Interviewer: The surface this minibinder covers on its target, a glutaredoxin-like protein from Amniota, runs from helices rich in aromatic residues and leucine, across several strands, to a helix bearing charged side chains.

The target is: MLWFQYAAKQLEKYSSSPLWKQLCAATTNRPVLTLFTKNPCPLCDEAKEVLKPYKNRFILQEVDITLPENAVWHDRYKYDIPVFHLNGQFLMKHRVDVKKFENQLVKLEFQNDNQ

The starting binder, 83 residues long, is: SEAARKFLAEQQEKMISTALDAIAMPLENQPDSKDFRELRRSARKLRRELDEMKRKREYSAAKLASLHAQLTADNSEFARLMQ

Structure prediction before any mutation:
Amino acid sequence: MLWFQYAAKQLEKYSSSPLWKQLCAATTNRPVLTLFTKNPCPLCDEAKEVLKPYKNRFILQEVDITLPENAVWHDRYKYDIPVFHLNGQFLMKHRVDVKKFENQLVKLEFQNDNQ
Amino acid sequence: SEAARKFLAEQQEKMISTALDAIAMPLENQPDSKDFRELRRSARKLRRELDEMKRKREYSAAKLASLHAQLTADNSEFARLMQ
């Protein structure tokens, strides 16, 4: 098994614990939406406006791709900003695809509410 | 109870640390390229944040979720670079 395959298995292992879900506030079960951004970014600002109705259904994590600690994302995404990951996996770029985003939120919320 | 919540948060941190441990040395052993240097920098930042959380014994569920997402992204990037 390759190192990153093993790491992926470990990362999936604890996120679905029923006891953890019951003991944590709803915010701990909300998916993380990562916005890859820069300063200034008018399109990123516009995207955040589109996301406002959903603000209680996800955790926003902003990653400024121009900072040295985030350089790994700079060449990947500099022409595609804004770029979004959901729980660390690529979701969409350029603009918020509301239908796609809402479908993913509903899917994740169903999994979290299931027994 | 607060004790049960702390225990579960510690277990979630342990899972994230275990995943990071699995790739840390392999990532350090990769060739000296811009892509691997930048990915190592990202992974070292995650290590520092996890270590700080453990040292303080101050576990935030939102911060753990964010670290989990960041490591998932770094791991996917490692897999992509190894293609």

How do they meet?

Designer: Binder helix 1 lies along the target's N-terminal helices, helix 2 sits by target residues P68 to D75, and helix 3 spans both regions and the strands. Every structure and binding outcome here is computed, not measured.

Interviewer: Call the best design so far the template. Does H68->F raise binding?

Designer: It doesn't; predicted binding falls sharply. In helix 3, H68 rests against target L11 and hydrogen-bonds to its backbone. Phenylalanine cannot make that bond, which may be why this candidate has no reliable pose.

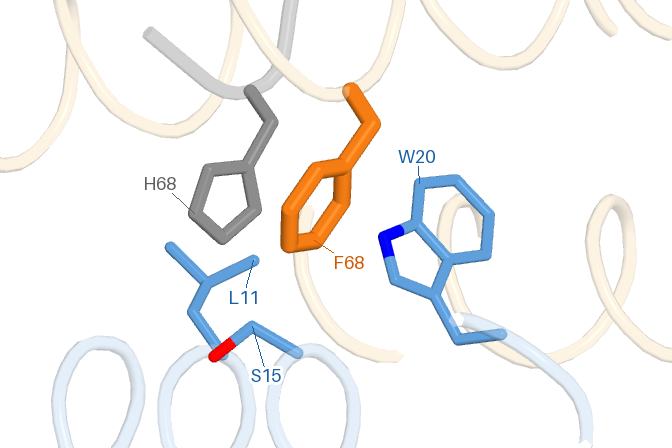
H68->F beside target L11, S15 and W20, with the old side chain gray, the new one orange and target residues blue. Each close-up shows one of several predicted models, with close polar atoms joined by dashes; some don't hold up in repeat predictions, and the text doesn't count them.

Interviewer: I'm deciding whether to order A62->V. Does it bind better or worse than the template?

Designer: Far better, by prediction. A62 in helix 3 only grazes target I59, a strand residue, whereas valine settles against it, probably filling a hydrophobic gap. Binder Q12 also gains a hydrogen bond to the backbone of target Y14, though binder D35 and E38 now sit near the similarly charged target D75. V62 joins the template.

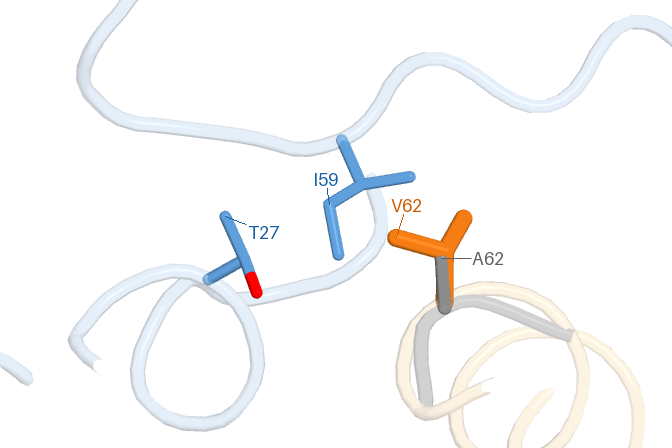
A62->V with target T27 and I59.

Interviewer: Does I23->S leave binding intact?

Designer: No, it badly impairs modelled binding. I23 in helix 1 leans on target W3, and with serine the binder has no dependable placement. A small hydroxyl side chain is presumably a poor cover for that broad ring.

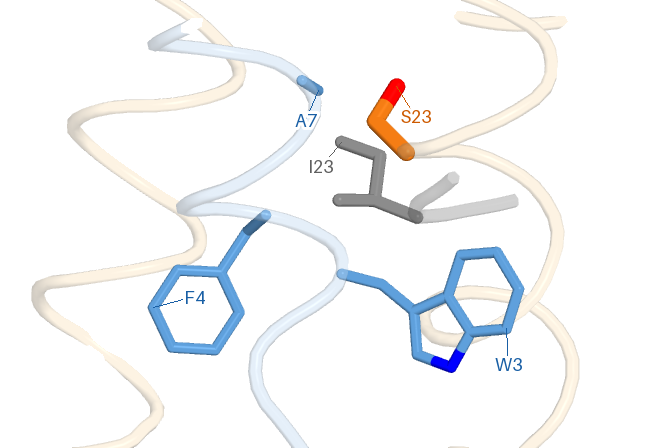
I23->S with target W3, F4 and A7.

Interviewer: Does R80->Y raise, lower or preserve binding?

Designer: It lowers predicted binding greatly. R80, late in helix 3, lies against target R76 despite their shared positive charge. Tyrosine removes that repulsion, yet no convincing complex emerges.

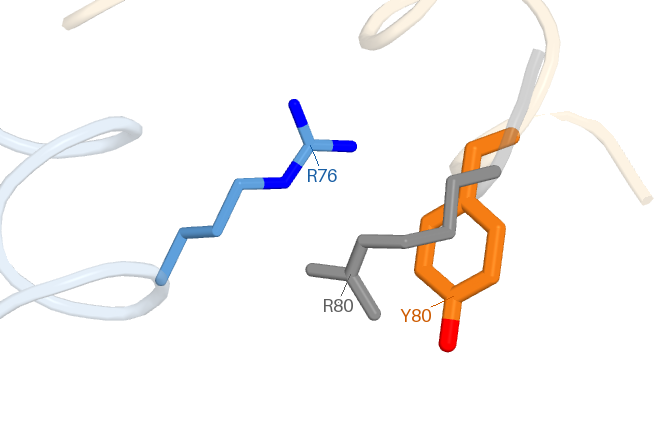
R80->Y with target R76.

Interviewer: Does R80->D improve complementarity at the interface?

Designer: No, computed binding is far worse. Aspartate could in principle pair with target R76, but the pose becomes uncertain. Perhaps arginine's long, flexible side chain provides contact that neither replacement reproduces.

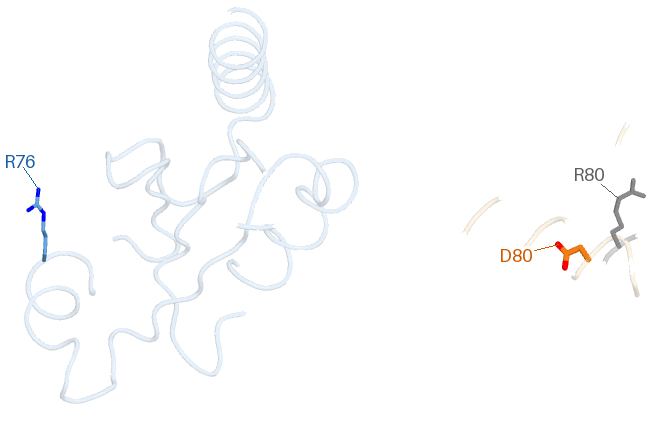
R80->D with target R76.

Interviewer: Say whether A73->G raises binding.

Designer: It doesn't; expected binding drops steeply, with no settled pose. Binder A73 nestles against target W73 and G88. Glycine removes the methyl group and may also loosen helix 3.

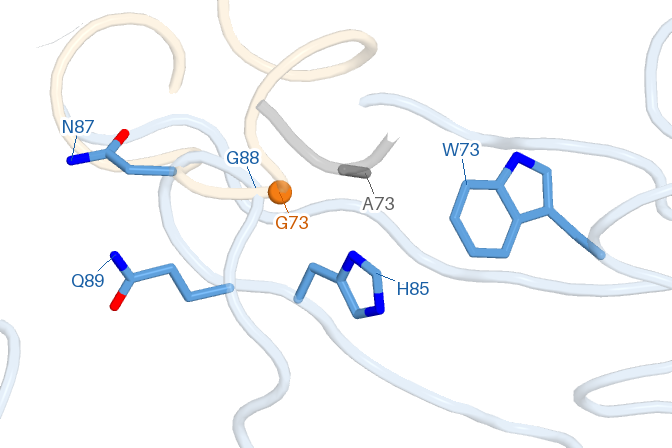
A73->G laid onto the template's pose, near target W73 and G88.

Interviewer: Would A69->V bind better or worse than the template?

Designer: Much worse, in the prediction. A69 in helix 3 fits against target V32 and N87, and the valine candidate cannot be placed reliably. The site may be too tight for a branched side chain.

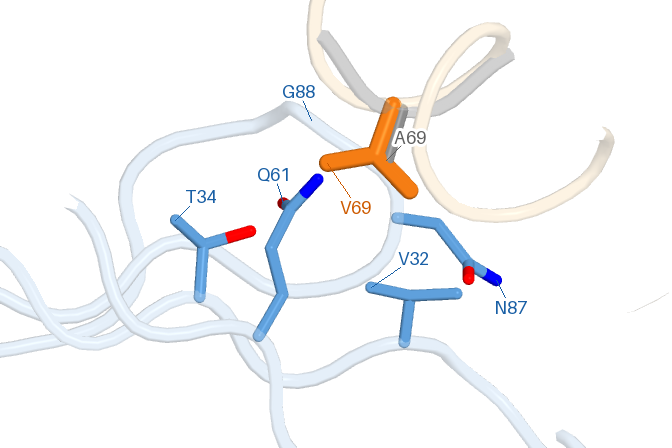
A69->V laid onto the template's pose, near target V32, T34 and N87.

Interviewer: Is binding intact after R80->E?

Designer: No, predicted binding is severely impaired and the pose is unresolved. Glutamate reaches farther than aspartate and also opposes the charge of target R76, yet it fares poorly too. The contacts don't really explain the preference for arginine, which stays.

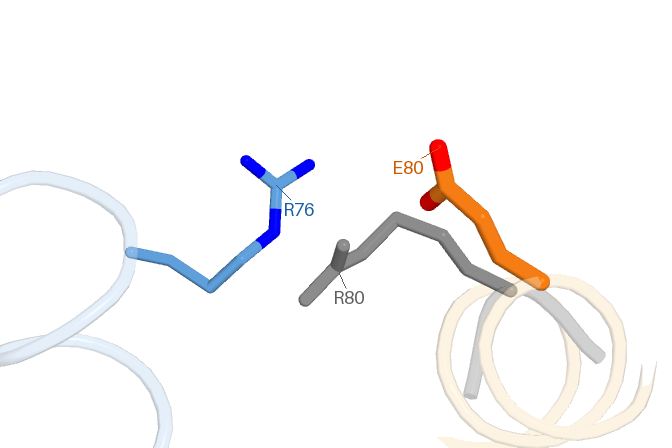
R80->E laid onto the template's pose, near target R76.

Interviewer: Indicate whether A69->D raises, lowers or preserves binding.

Designer: It lowers modelled binding heavily, leaving no trustworthy pose. Aspartate would bring a charge against target V32 and N87. Like valine, it is larger than alanine, so crowding could account for both results.

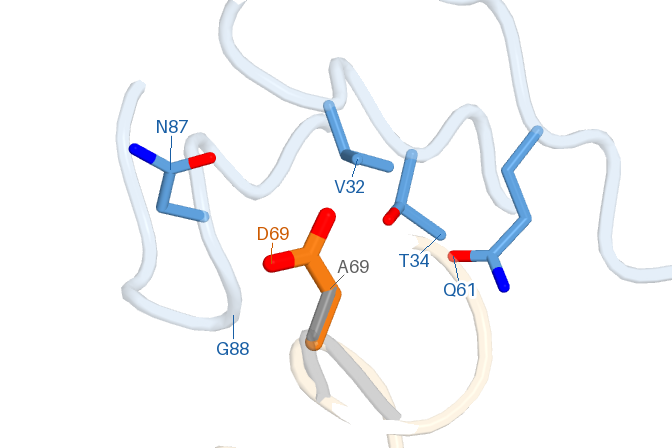
A69->D laid onto the template's pose, near target V32, Q61 and N87.

Interviewer: Does N75->W make the surfaces fit better?

Designer: No, computed binding worsens greatly. N75 in helix 3 touches target F4 and hydrogen-bonds to its backbone. Tryptophan gives no clear bound arrangement, plausibly because its bulk cannot fit where the small amide sits.

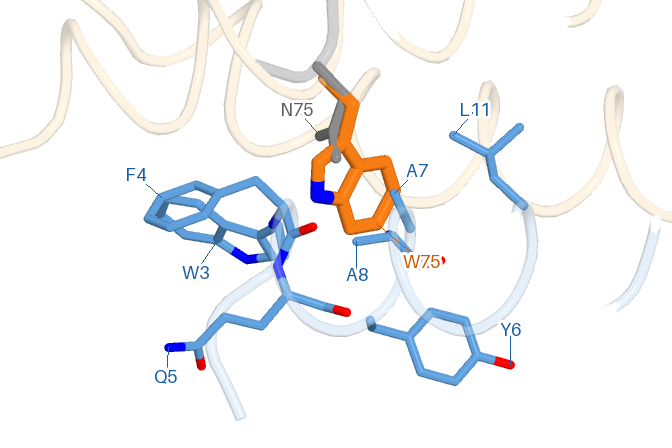
N75->W laid onto the template's pose, near target F4, A7, A8 and L11.

Interviewer: Does E77->D raise binding?

Designer: It doesn't; the prediction is far weaker. E77 in helix 3 lies against target V72, W73 and R76, forming a salt bridge with the arginine. Aspartate keeps the charge but yields no firm pose, suggesting that glutamate's extra reach matters.

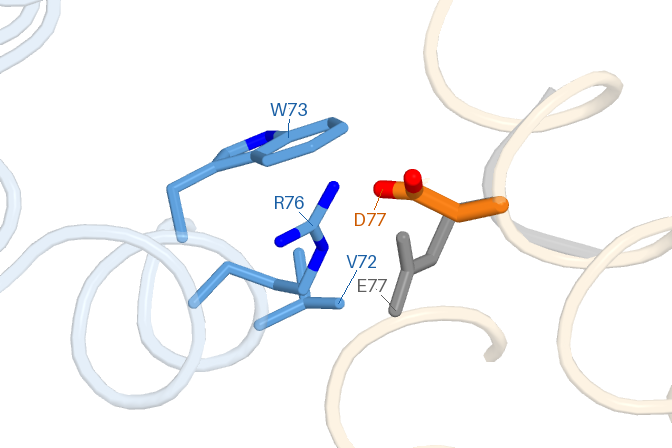
E77->D laid onto the template's pose, near target V72, W73 and R76.

Interviewer: Suppose I order H68->F on the current template. Better or worse?

Designer: Better; predicted binding improves. H68 touches target L11 and Y14 here, while phenylalanine gives up the backbone hydrogen bond and lies against target L11 and W20, suitable hydrophobic partners for its ring. Helix 1 contacts shift too: binder L8 trades target L19, W20 and L23 for Q22, binder Q11 meets target L19, and binder Q12 hydrogen-bonds to that leucine's backbone.

Only V62 distinguishes this candidate from the earlier phenylalanine one, so valine may anchor the binder enough to permit the exchange. F68 is carried forward with it.

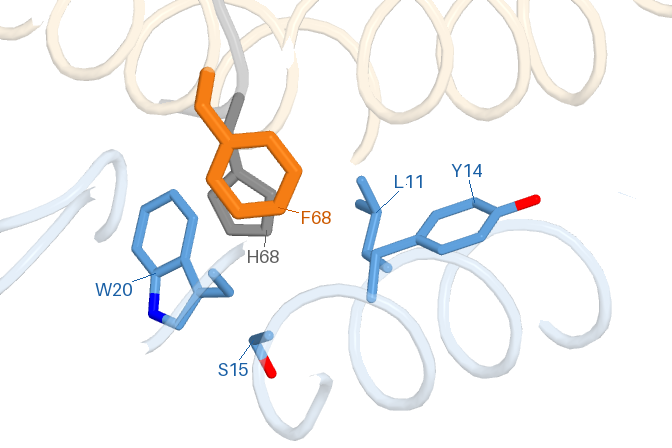
H68->F with target L11, Y14, S15 and W20.

Interviewer: Does M15->E leave binding intact?

Designer: No, modelled binding suffers badly. M15 in helix 1 rests on target Y14 and L19. Glutamate would put a charge on that hydrophobic patch, a likely reason no credible pose remains.

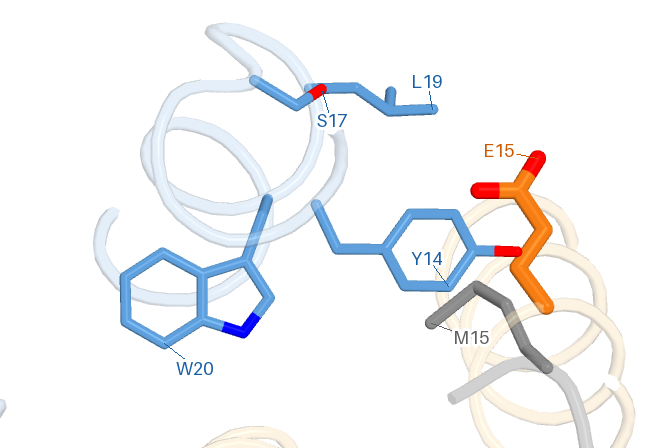
M15->E with target Y14, L19 and W20.

Interviewer: Does N75->Y raise binding, lower it or preserve it?

Designer: It lowers predicted binding sharply, and the placement becomes doubtful. In this template N75 touches target L11 without the earlier hydrogen bond. Excess bulk is therefore the more plausible common explanation for tyrosine and tryptophan.

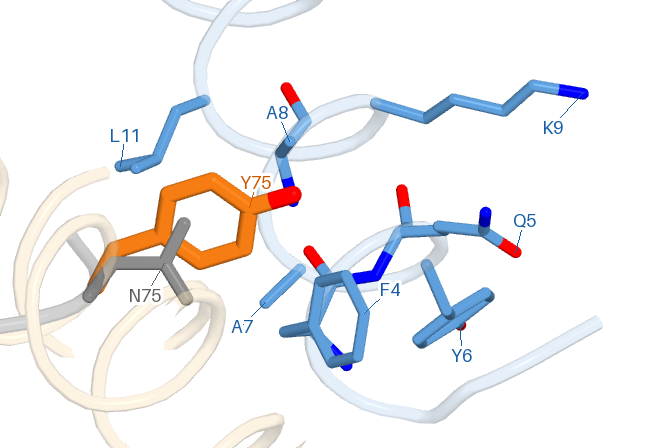
N75->Y laid onto the template's pose, near target F4, A8 and L11.

Interviewer: Does L64->N improve complementarity?

Designer: No, expected binding is much worse. L64 in helix 3 makes a hydrophobic contact with target L23. Asparagine is similar in size but polar, which probably explains the lack of a well-defined complex.

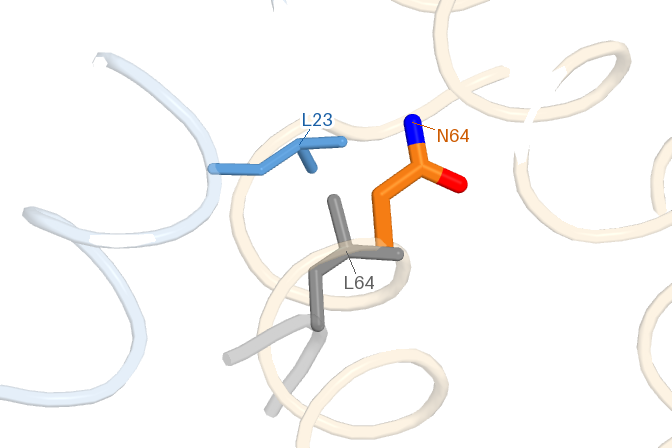
L64->N with target L23.

Interviewer: Say whether L64->A raises binding.

Designer: It doesn't; computed binding falls a long way. Alanine keeps no consistent contact with the target. Binder L8 moves from target Q22 to L23, binder Q12 meets target W20, and binder A61 meets target T27, while target L19 loses its contact with binder Q11 and its hydrogen bond with binder Q12. Position 64 seems to need both reach and hydrophobicity, and leucine stays.

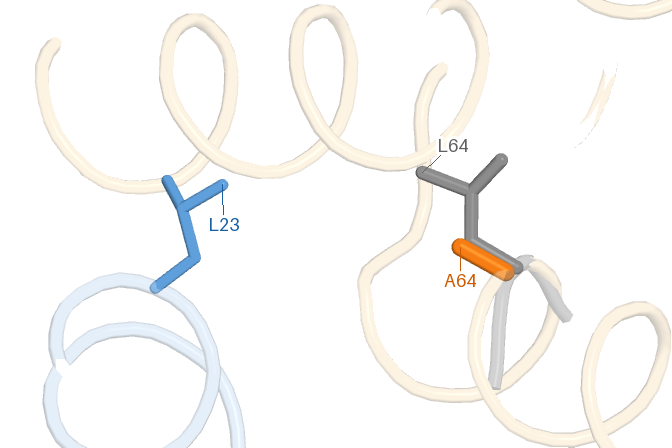
L64->A with target L23.

Interviewer: If I order E38->D, should I expect better or worse binding?

Designer: Neither; the prediction is about the same. Either acid at this helix 2 position touches target A71 and V72 and sits near the negative charge of target D75, so shortening changes little. The template keeps E38.

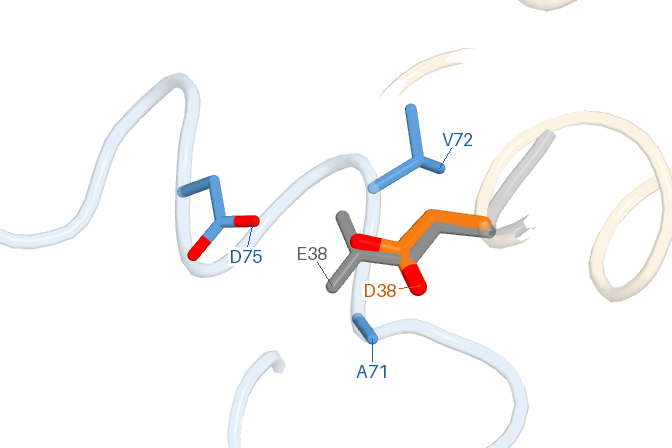
E38->D with target A71, V72 and D75.

Interviewer: Does P26->G leave binding intact?

Designer: Yes, and predicted binding improves. P26 in helix 1 rests on target W3, which glycine hardly reaches, but binder M25 takes up that contact. Binder Q12 gains contact with target Y14, and target L11 meets binder A19 while losing binder N75. Removing the rigid proline may let the helix settle differently. G26 enters the template.

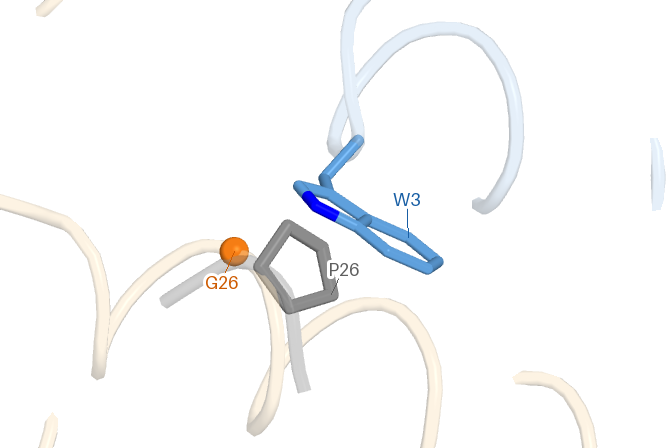
P26->G with target W3.

Interviewer: Indicate whether K34->Y raises, lowers or preserves binding.

Designer: It lowers modelled binding greatly, with no secure pose. K34 in helix 2 forms a salt bridge with target D75, which tyrosine cannot do. Lysine may also offset the nearby acids, binder D35 and E38.

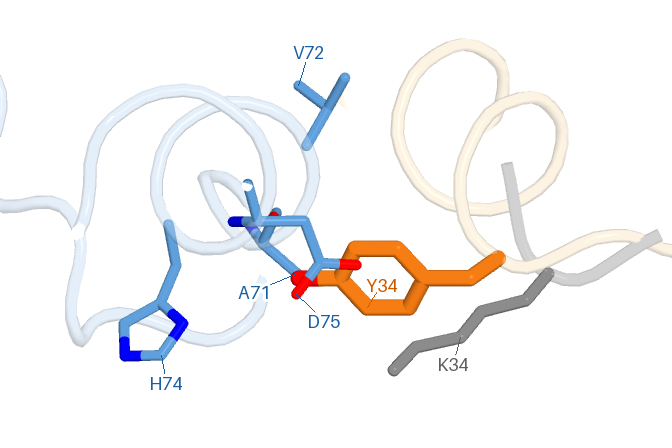
K34->Y laid onto the template's pose, near target A71, V72 and D75.

Interviewer: Which design comes out best overall?

Designer: The one carrying A62->V, H68->F and P26->G. It is predicted to bind far better than the start, with a confidently modelled interface.

Its sequence is: SEAARKFLAEQQEKMISTALDAIAMGLENQPDSKDFRELRRSARKLRRELDEMKRKREYSAVKLASLFAQLTADNSEFARLMQ

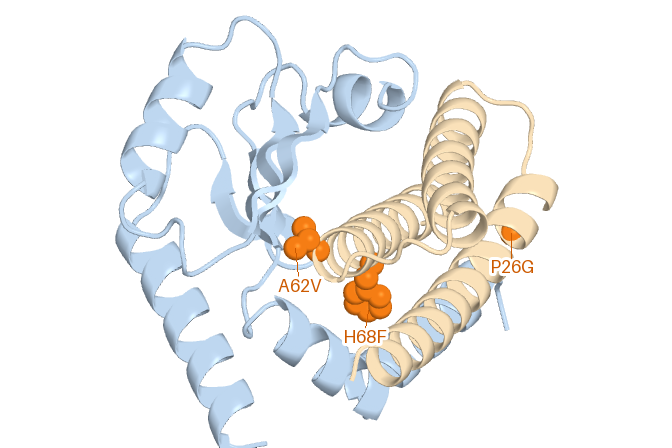
The whole final complex, with the target pale blue, the binder pale orange and side chains that differ from the start as orange spheres.

Interviewer: What does this target want from a binder?

Designer: The predictions favor hydrophobic cover for the target's N-terminal helices: binder M15 on target Y14 and L19, binder L64 on target L23, and binder I23 near target W3 and A7. They favor valine at binder position 62 against target I59 and, with that valine present, phenylalanine at 68 against target L11, Y14 and W20. At binder position 26, glycine does better than proline.

Where helix 3 lies close, they favor compact side chains: binder A69 by target V32 and N87, binder A73 by target W73, and binder N75 by the backbone of target F4. At the charged helix, they favor salt bridges from binder K34 to target D75 and from binder E77 to target R76, while binder position 38 accepts either acid.

They disfavor polar replacements at the binder's hydrophobic contacts, extra bulk at 69 or 75, shorter side chains at 64, 73 or 77, and tyrosine at 34. They also argue against replacing binder R80 merely because it sits beside another positive charge.